User: The target is protein ApaG from Alteromonadaceae.

Target sequence: MDNVDVEVKIDIQVETGYLEQHSVEEEQQYAFYYSIRIENLSDMPLQILRRYWLITDGDGDTKEVEGEGVIGKQPRLGPNQHFEYTSSAVIPTEVGVMQGSYTLSDDQGQLYQAEIPAFRLAKPSALH

Starting minibinder: MSKETEKLIEIQLDLHFKDYDEETVERVRKEAKEAVENGEEYYTARVKGKGGEEKDINIPFVV

Modelled complex:
């Protein structure tokens, strides 16, 4: 019995950047970092258990990633606590989009989904 | 090991280990590559912080 968008409030903020020194444009390898801040605005503790990503490149090709935790951790966030982490992705085009979700658990084992709003990966010269 | 995985490791080294000496960076790189070969999705590197405290830095091999 999942009661996601009614009982749980999670704030997710994302910052990204292009990593020119890790990109090999001649081989269609465009590297980006993404930094995520996840804050629990709910009245109860929640633990981040799993992540899901949908990554769409500039040609419209997609890649899905699913796994336990974030950067090898399953943080437990009490009310008004946050967790921040930085990770990276490599895509074959100068621009792309990432979106996804986290699966969280309360102390009774009830599961909730927190959506990660879509954000752009873009080489600076590809944005104007 | 795939080219993508190797690149993800190198990005993590640049993001989190730029202030460490070359010996430490090479140790962490070697250990991360061994973890990939053992089927792991991340490696936890134990290093010394600037204040001398021990800390863990996770190196994910996947998005």
């Amino acid at each position: 019995m999942d009661n996601v968008d009614v009982e749980v409030k999670i704030d997710i903020q994302v910052e990204t950047g292009y990593l020119e020194q890790h990109s090999v444009e001649e081989e269609q390898q465009y590297a980006f970092y993404y930094s995520i801040r996840i804050e629990n605005l709910s009245d109860m503790p929640l633990q981040i258990l799993r992540r899901y990503w949908l990554i769409t490149d500039g040609d419209g090709d997609t890649k899905e990633v699913e796994g336990e935790g974030v950067i090898g951790k399953q943080p437990r966030l009490g009310p008004n606590q946050h967790f921040e982490y930085t990770s990276s992705a490599v895509i074959p085009t100068e621009v792309g989009v990432m979106q996804g979700s986290y699966t969280l658990s309360d102390d009774q084992g009830q599961l909730y989904q927190a959506e990660i709003p879509a954000f752009r990966l873009a080489k600076p010269s590809a944005l104007h | 090991m795939s080219k993508e995985t190797e690149k993800l490791i190198e990005i993590q080294l640049d993001l989190h280990f730029k202030d460490y000496d070359e010996e430490t960076v090479e140790r962490v790189r070697k250990e991360a590559k061994e973890a990939v070969e053992n089927g792991e999705e991340y490696y936890t590197a134990r290093v010394k912080g600037k204040g001398g405290e021990e800390k863990d830095i996770n190196i994910p091999f996947v998005v």

Expert: All structures and binding effects discussed here are computed predictions, not measurements.

User: What does Ile11Tyr + Val63Ile do to the binder?

Expert: It is predicted to weaken binding. In the starting design, Ile11 on the first helix rests against the target's Leu19, His22 and Ser88. The terminal Val63 meets target Tyr34, Trp53, Ile55 and Ala89, and its backbone hydrogen-bonds to Arg51. The variant cannot be placed reliably. Both replacements are larger, so crowding is plausible, but either could be responsible.

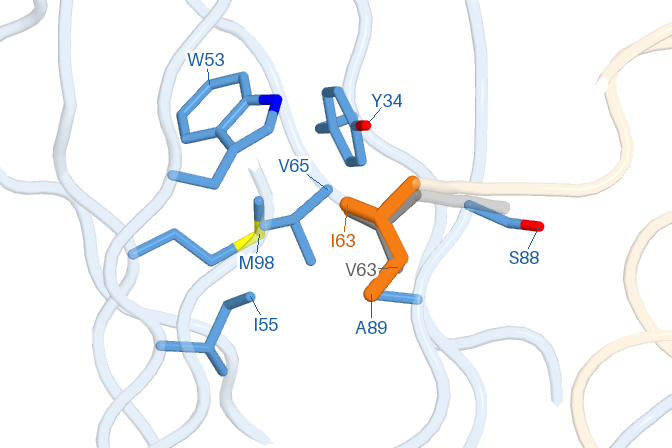
Val63Ile, with the old side chain in gray, the new one in orange and target residues, including Tyr34, Trp53 and Ile55, in blue. The close-ups each come from a single predicted structure, whose polar contacts are dashed; a bond that most other predictions lack is treated as absent in the text.

User: What about Tyr42Phe?

Expert: Predicted affinity is essentially unchanged, so the baseline stays. On the binder's first strand, either ring lies against target Gly72, which suggests the hydroxyl contributes little.

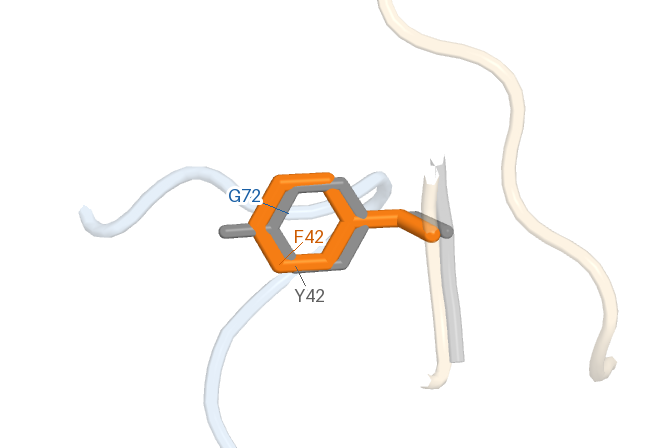
Tyr42Phe beside target Gly72.

User: And Asp14Leu?

Expert: This variant ranks worse. Asp14, on the first helix, hydrogen-bonds to the target's Gln21 and His22 and also leans against His22. Leucine's side chain cannot make those bonds, which may explain why no dependable binding pose emerges.

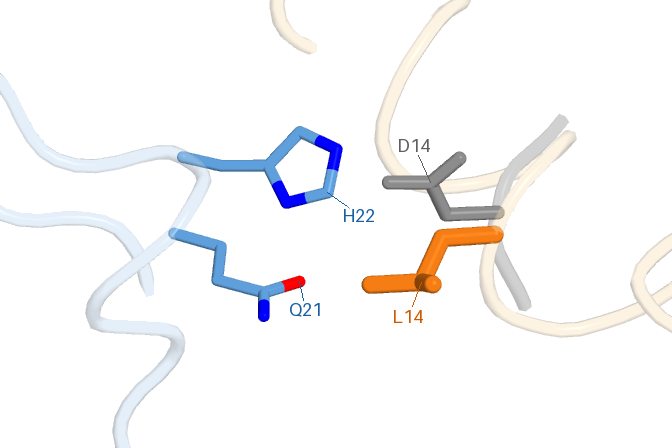
Asp14Leu near target Gln21 and His22.

User: How does Glu41Gln + Val63Phe fare?

Expert: The pair is predicted to impair binding, and the arrangement of the complex becomes uncertain. Glu41, in a binder loop, only grazes target Arg51, while Val63 sits among Tyr34, Trp53, Ile55 and Ala89. A phenyl ring may be too large there, though the loss of charge at 41 could also matter.

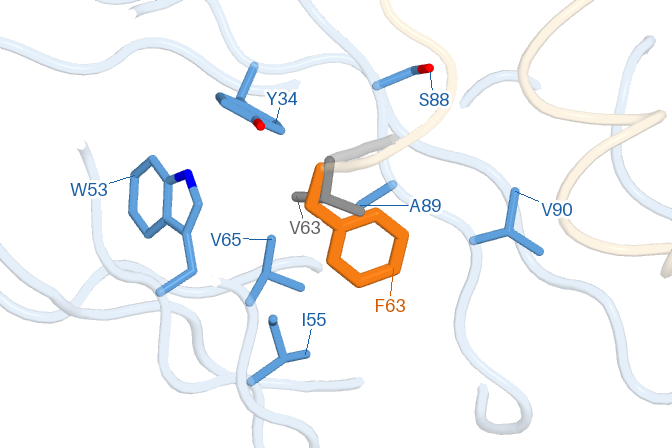
Val63Phe among target Tyr34, Trp53, Ile55 and Ala89.

User: What happens with Tyr42Met?

Expert: Predicted affinity decreases. Tyrosine covers target Gly72, but with methionine there is no trustworthy pose to inspect. Since phenylalanine is tolerated, a flat ring probably suits the exposed glycine backbone better than a flexible chain does.

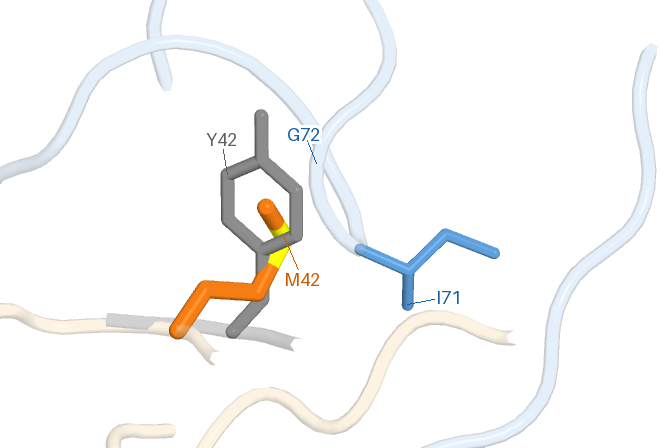
Tyr42Met near target Ile71 and Gly72.

User: What is the effect of Gln12Met + Val63Pro?

Expert: Together they are predicted to strengthen binding, and this variant becomes the baseline. On the first helix, Gln12 only skims target Thr86, Ser87 and Ser88, whereas Met12 settles against Ser87. Pro63 gives up Tyr34 and Trp53, keeps Ile55, Ala89 and the backbone bond to Arg51, and adds target Val65, which the binder's Val62 now contacts too. A nonpolar side chain at 12 and a stiffer tail could both help, but this comparison cannot separate them.

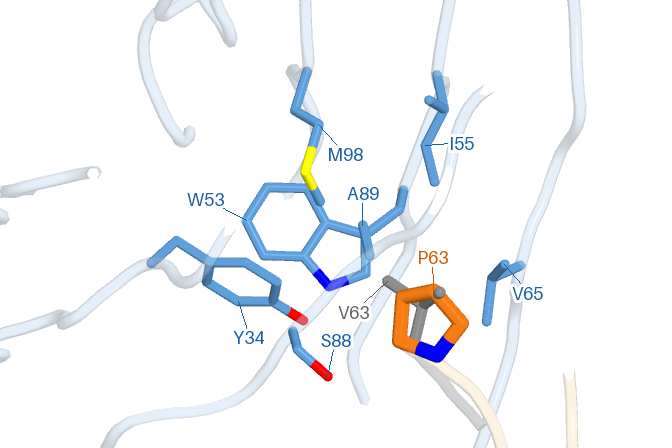
Val63Pro with target Tyr34, Trp53, Ile55, Val65 and Ala89.

User: What about Glu4Pro + Ile11Arg?

Expert: The variant ranks worse. Pro4 loses the salt bridge from Glu4 to the target's Lys63, and proline may also disturb the helix. Arg11 keeps isoleucine's partners and adds a hydrogen bond to Ser88. Despite a few new contacts along the helix, binder Lys3 loses its salt bridge to target Glu27, and Lys7 loses Gln29 and its bond to the His22 backbone. The helix may be shifting, through either mutation.

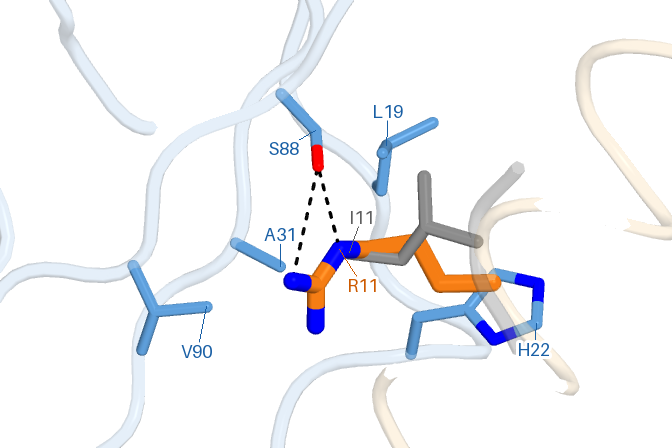
Ile11Arg near target Leu19, His22 and Ser88.

User: And Val36Ala?

Expert: It is predicted to improve binding and is carried forward. Position 36 lies on the binder's second helix, where neither residue makes a lasting target contact. Elsewhere, the Lys3 salt bridge disappears, as does the packing of binder Asn58 against Ile71 and Val62 against Val65. The contacts do not explain the gain, though alanine does generally favor helices.

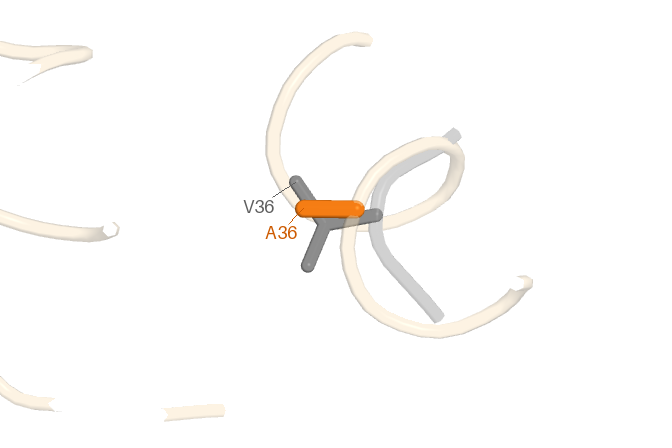
Val36Ala, with no target residue close enough to be drawn.

User: How does Glu41Trp + Asn58Trp compare?

Expert: Predicted affinity decreases sharply. Trp41 loses glutamate's faint contacts with target Arg51, Glu66 and Gly67. On the second strand, Asn58 hydrogen-bonds to the backbone of target Ile71, while Trp58 merely lies against Ile71 and Gly72. Trading that bond for bulk may be costly, but the tryptophan at 41 could share the blame.

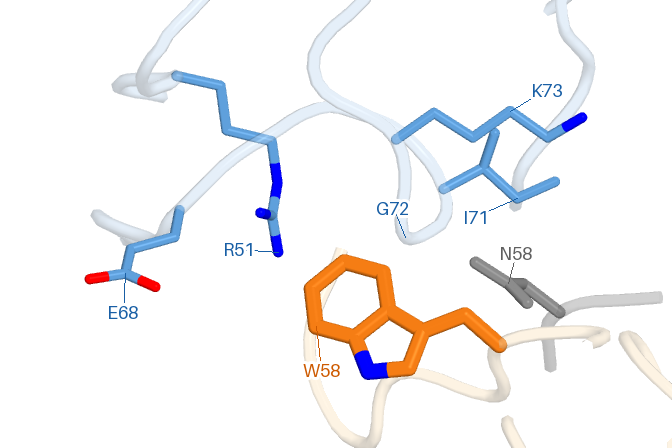
Asn58Trp near target Ile71 and Gly72.

User: What does Pro60Gln do?

Expert: It ranks far better and becomes the baseline. Pro60, on the second strand, offers only nonpolar contact with target Ile71. Glutamine retains that and adds hydrogen bonds to the Ile71 backbone and Ser87. The first helix gains contacts too: Met12 with Ile71, Leu15 with target Tyr33, and His16 with Thr86. By bridging two stretches of the target, glutamine seems to seat the whole binder more closely.

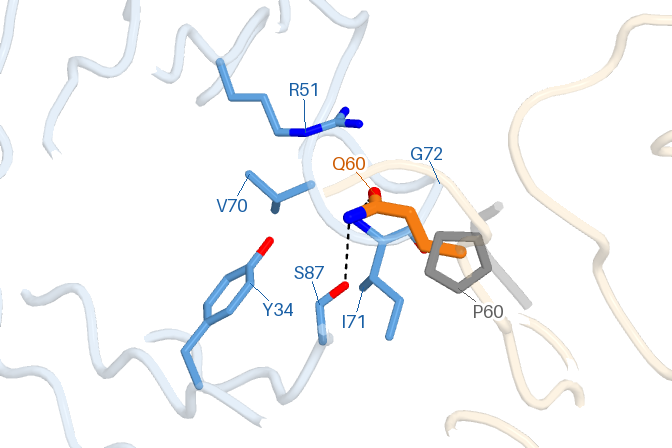
Pro60Gln with target Arg51, Ile71 and Ser87.

User: What about Val62Glu?

Expert: This mutation is predicted to weaken binding. In the baseline's tail, Val62 touches target Val65 and bonds to Arg51 through its backbone. Glu62 keeps the first contact but loses the bond, and its charge yields no salt bridge in return. Binder Gln60 picks up Arg51, while Ile11 loses target Leu19. The longer side chain may fit this spot less well.

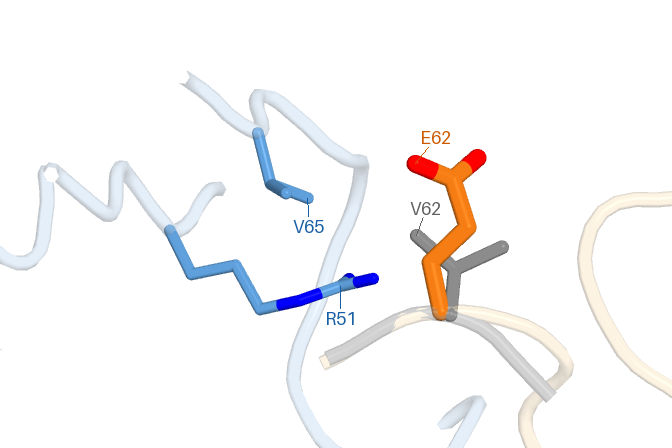
Val62Glu near target Arg51 and Val65.

User: And His16Met + Pro63His?

Expert: The combination is predicted to impair binding severely. Met16 still touches target Thr86 but lacks histidine's hydrogen bond to its backbone. His63 keeps Ile55, Val65 and Ala89 and reaches the target's Lys63, yet the backbone bonds to Arg51 from both binder positions 62 and 63 vanish. Lys7 also loses target Val90, and Met12 loses Ile71. The missing hydrogen bonds are a likely cause, though neither mutation is tested alone.

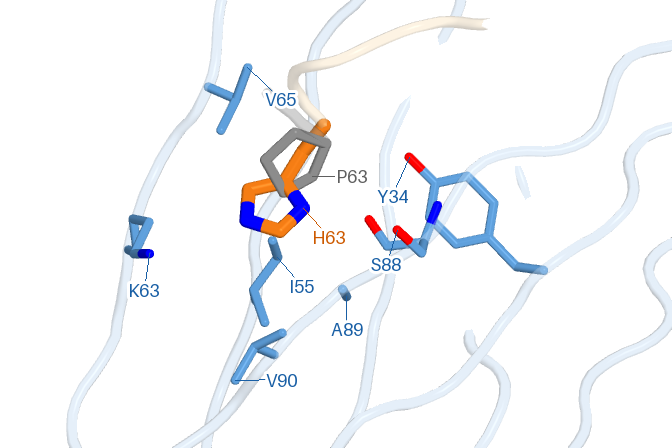
Pro63His near target Ile55, Lys63, Val65 and Ala89.

User: What happens with Val62Tyr?

Expert: It ranks worse. Tyrosine preserves both the Val65 contact and the backbone bond to Arg51, and binder Gln60 again engages Arg51, so no lost contact explains the result. Taken with Val62Glu, it suggests a preference for a compact side chain here.

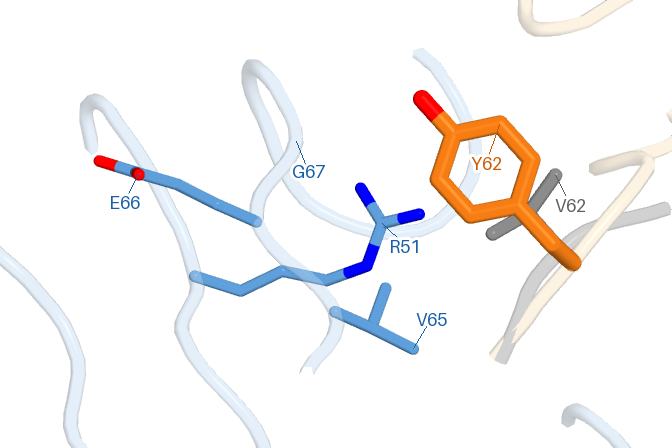
Val62Tyr beside target Arg51, Val65, Glu66 and Gly67.

User: How does Glu10Gly fare?

Expert: Predicted binding stays about level, and the baseline keeps Glu10. This first-helix position only brushes target His22 with either residue, so its side chain appears to matter little.

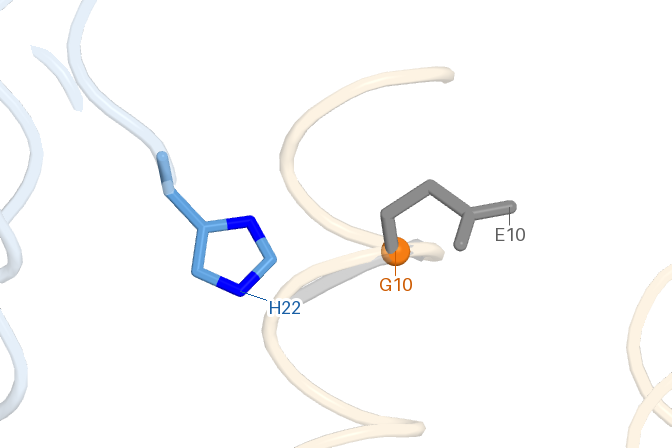
Glu10Gly near target His22.

User: And Lys3Arg?

Expert: It ranks about the same and is not adopted. Near the start of the helix, Lys3 now has only marginal contact with target Glu27 and Gln29, and arginine just grazes Glu27. The positive charge is conserved, and although binder Val62 loses its contact with Val65, the net effect is negligible.

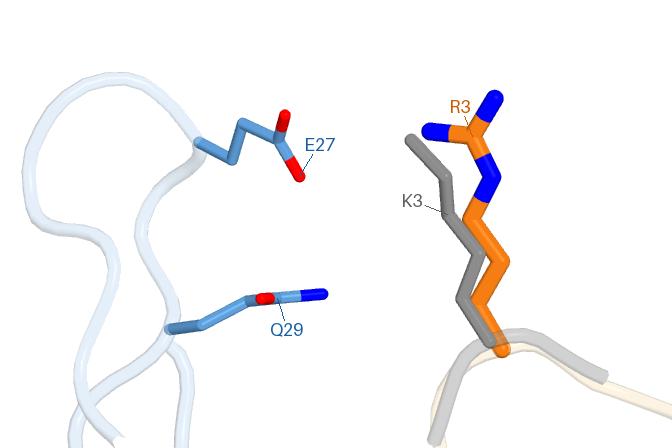
Lys3Arg near target Glu27 and Gln29.

User: What does Met12Gln do?

Expert: Predicted affinity decreases. Met12 nestles against target Ile71 and Ser87, whereas the original glutamine hardly reaches Thr86, Ser87 and Ser88. Binder His16 also lets go of Thr86, and Val62 loses its bond to Arg51. This single reversion shows that methionine contributes in the current baseline, probably because its nonpolar chain suits Ile71.

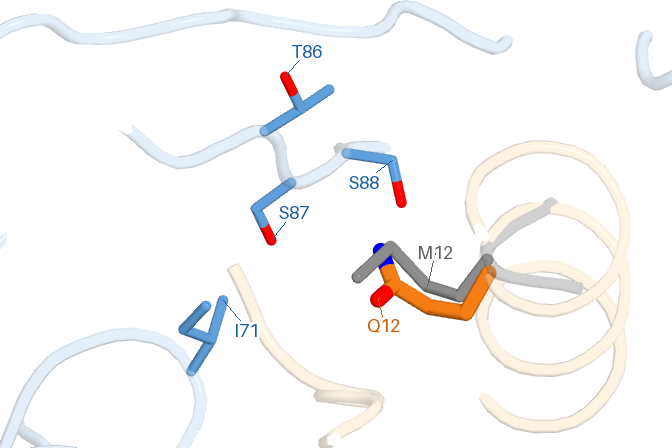
Met12Gln with target Ile71, Thr86, Ser87 and Ser88.

User: What about Glu10Asp + Gln60Phe?

Expert: This variant is predicted to weaken binding greatly. Asp10 remains at the fringe of target His22. Phe60 rests against Arg51 and Ile71 but cannot make glutamine's hydrogen bonds to Ile71 and Ser87. Binder Glu41 gains a salt bridge to Arg51, while Val62 loses both its partners and His16 its packing against Thr86. Position 60 is the likelier cause, since position 10 tolerates even glycine, but the two are not separated here.

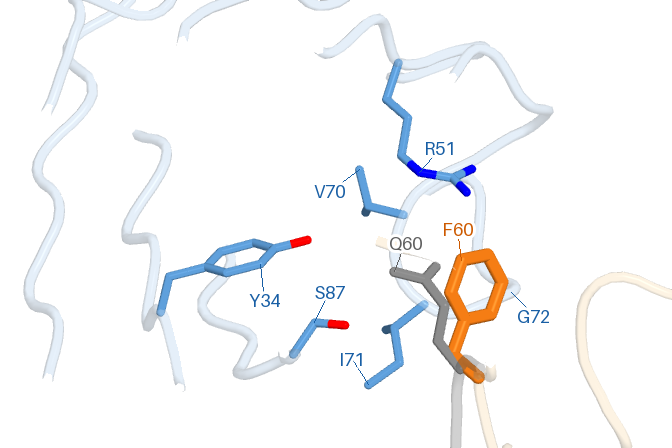
Gln60Phe near target Arg51, Ile71 and Ser87.

User: And Ile11Leu?

Expert: It is predicted to impair binding. Leucine keeps target Leu19, His22 and Ser88 and adds Ala31, while binder Gln60 gains a hydrogen bond to Arg51. Those additions do not account for the decline. Isoleucine's branching close to the backbone may simply fit better.

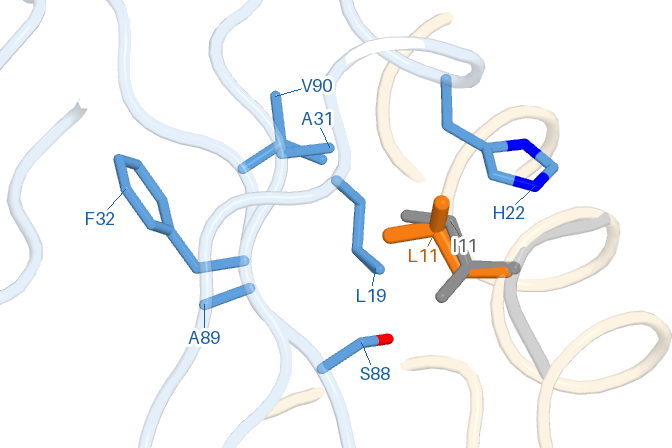
Ile11Leu among target Leu19, His22, Ala31 and Ser88.

User: What happens with Ile11Trp?

Expert: It ranks far worse. Isoleucine fits against target Leu19, His22 and Ser88, but the tryptophan variant has no reliable placement on the target. The large ring probably overfills a site that seems sensitive even to leucine's change of shape.

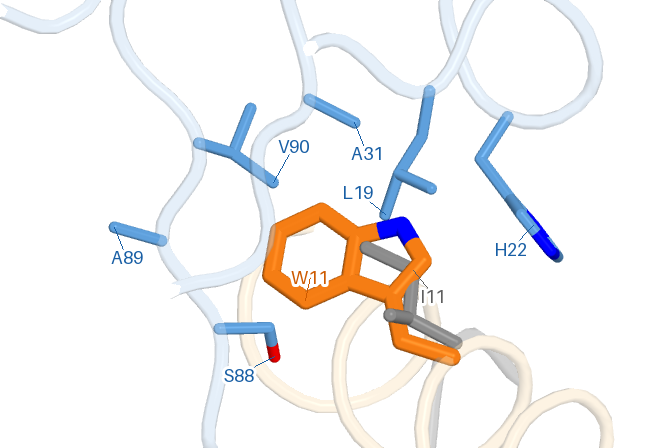
Ile11Trp laid onto the earlier design's pose, near target Leu19, His22 and Ser88.

User: Which design is best overall?

Expert: It is the baseline carrying Gln12Met + Val36Ala + Pro60Gln + Val63Pro. It ranks far better than the starting design, and its interface is predicted with confidence.

Final sequence: MSKETEKLIEIMLDLHFKDYDEETVERVRKEAKEAAENGEEYYTARVKGKGGEEKDINIQFVP

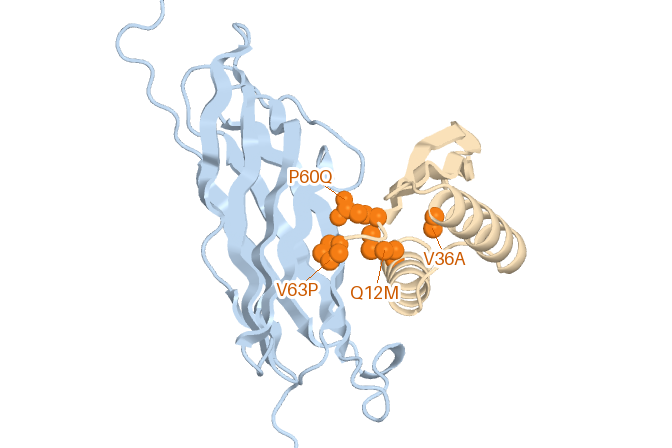
The final complex, with the target in pale blue, the binder in pale orange and the side chains that differ from the start as orange spheres.

User: What does this target want from a binder?

Expert: The predictions favor a helix that combines well-fitted nonpolar side chains with hydrogen-bonding ones. That means isoleucine at 11 against target Leu19, His22 and Ser88, methionine at 12 against Ile71 and Ser87, and aspartate at 14 for Gln21 and His22. Glu4 pairs with target Lys63 and His16 bonds to the Thr86 backbone, though both are changed only in double mutants. Binder Lys7, Leu8 and Leu15 add contacts whose value is untested.

On the strands, the predictions favor an aromatic ring at 42 over target Gly72, and polar amides beside the Ile71 backbone. Gln60, which also bonds to Ser87, gives the largest predicted gain, while the evidence for Asn58 is less direct. In the tail, compact Val62 and Pro63 meet the nonpolar patch around target Val65 and present their backbone to Arg51, although proline's own contribution is not isolated. Positions 3 and 10 tolerate the single mutations tried, and alanine is preferred to valine at 36, away from the interface.

The predictions argue against replacing Ile11, putting longer side chains at 62, or giving up the hydrogen bonds at 14. Paired mutations add a more tentative warning against bulk at 63 and against nonpolar replacements at 16, 58 and 60.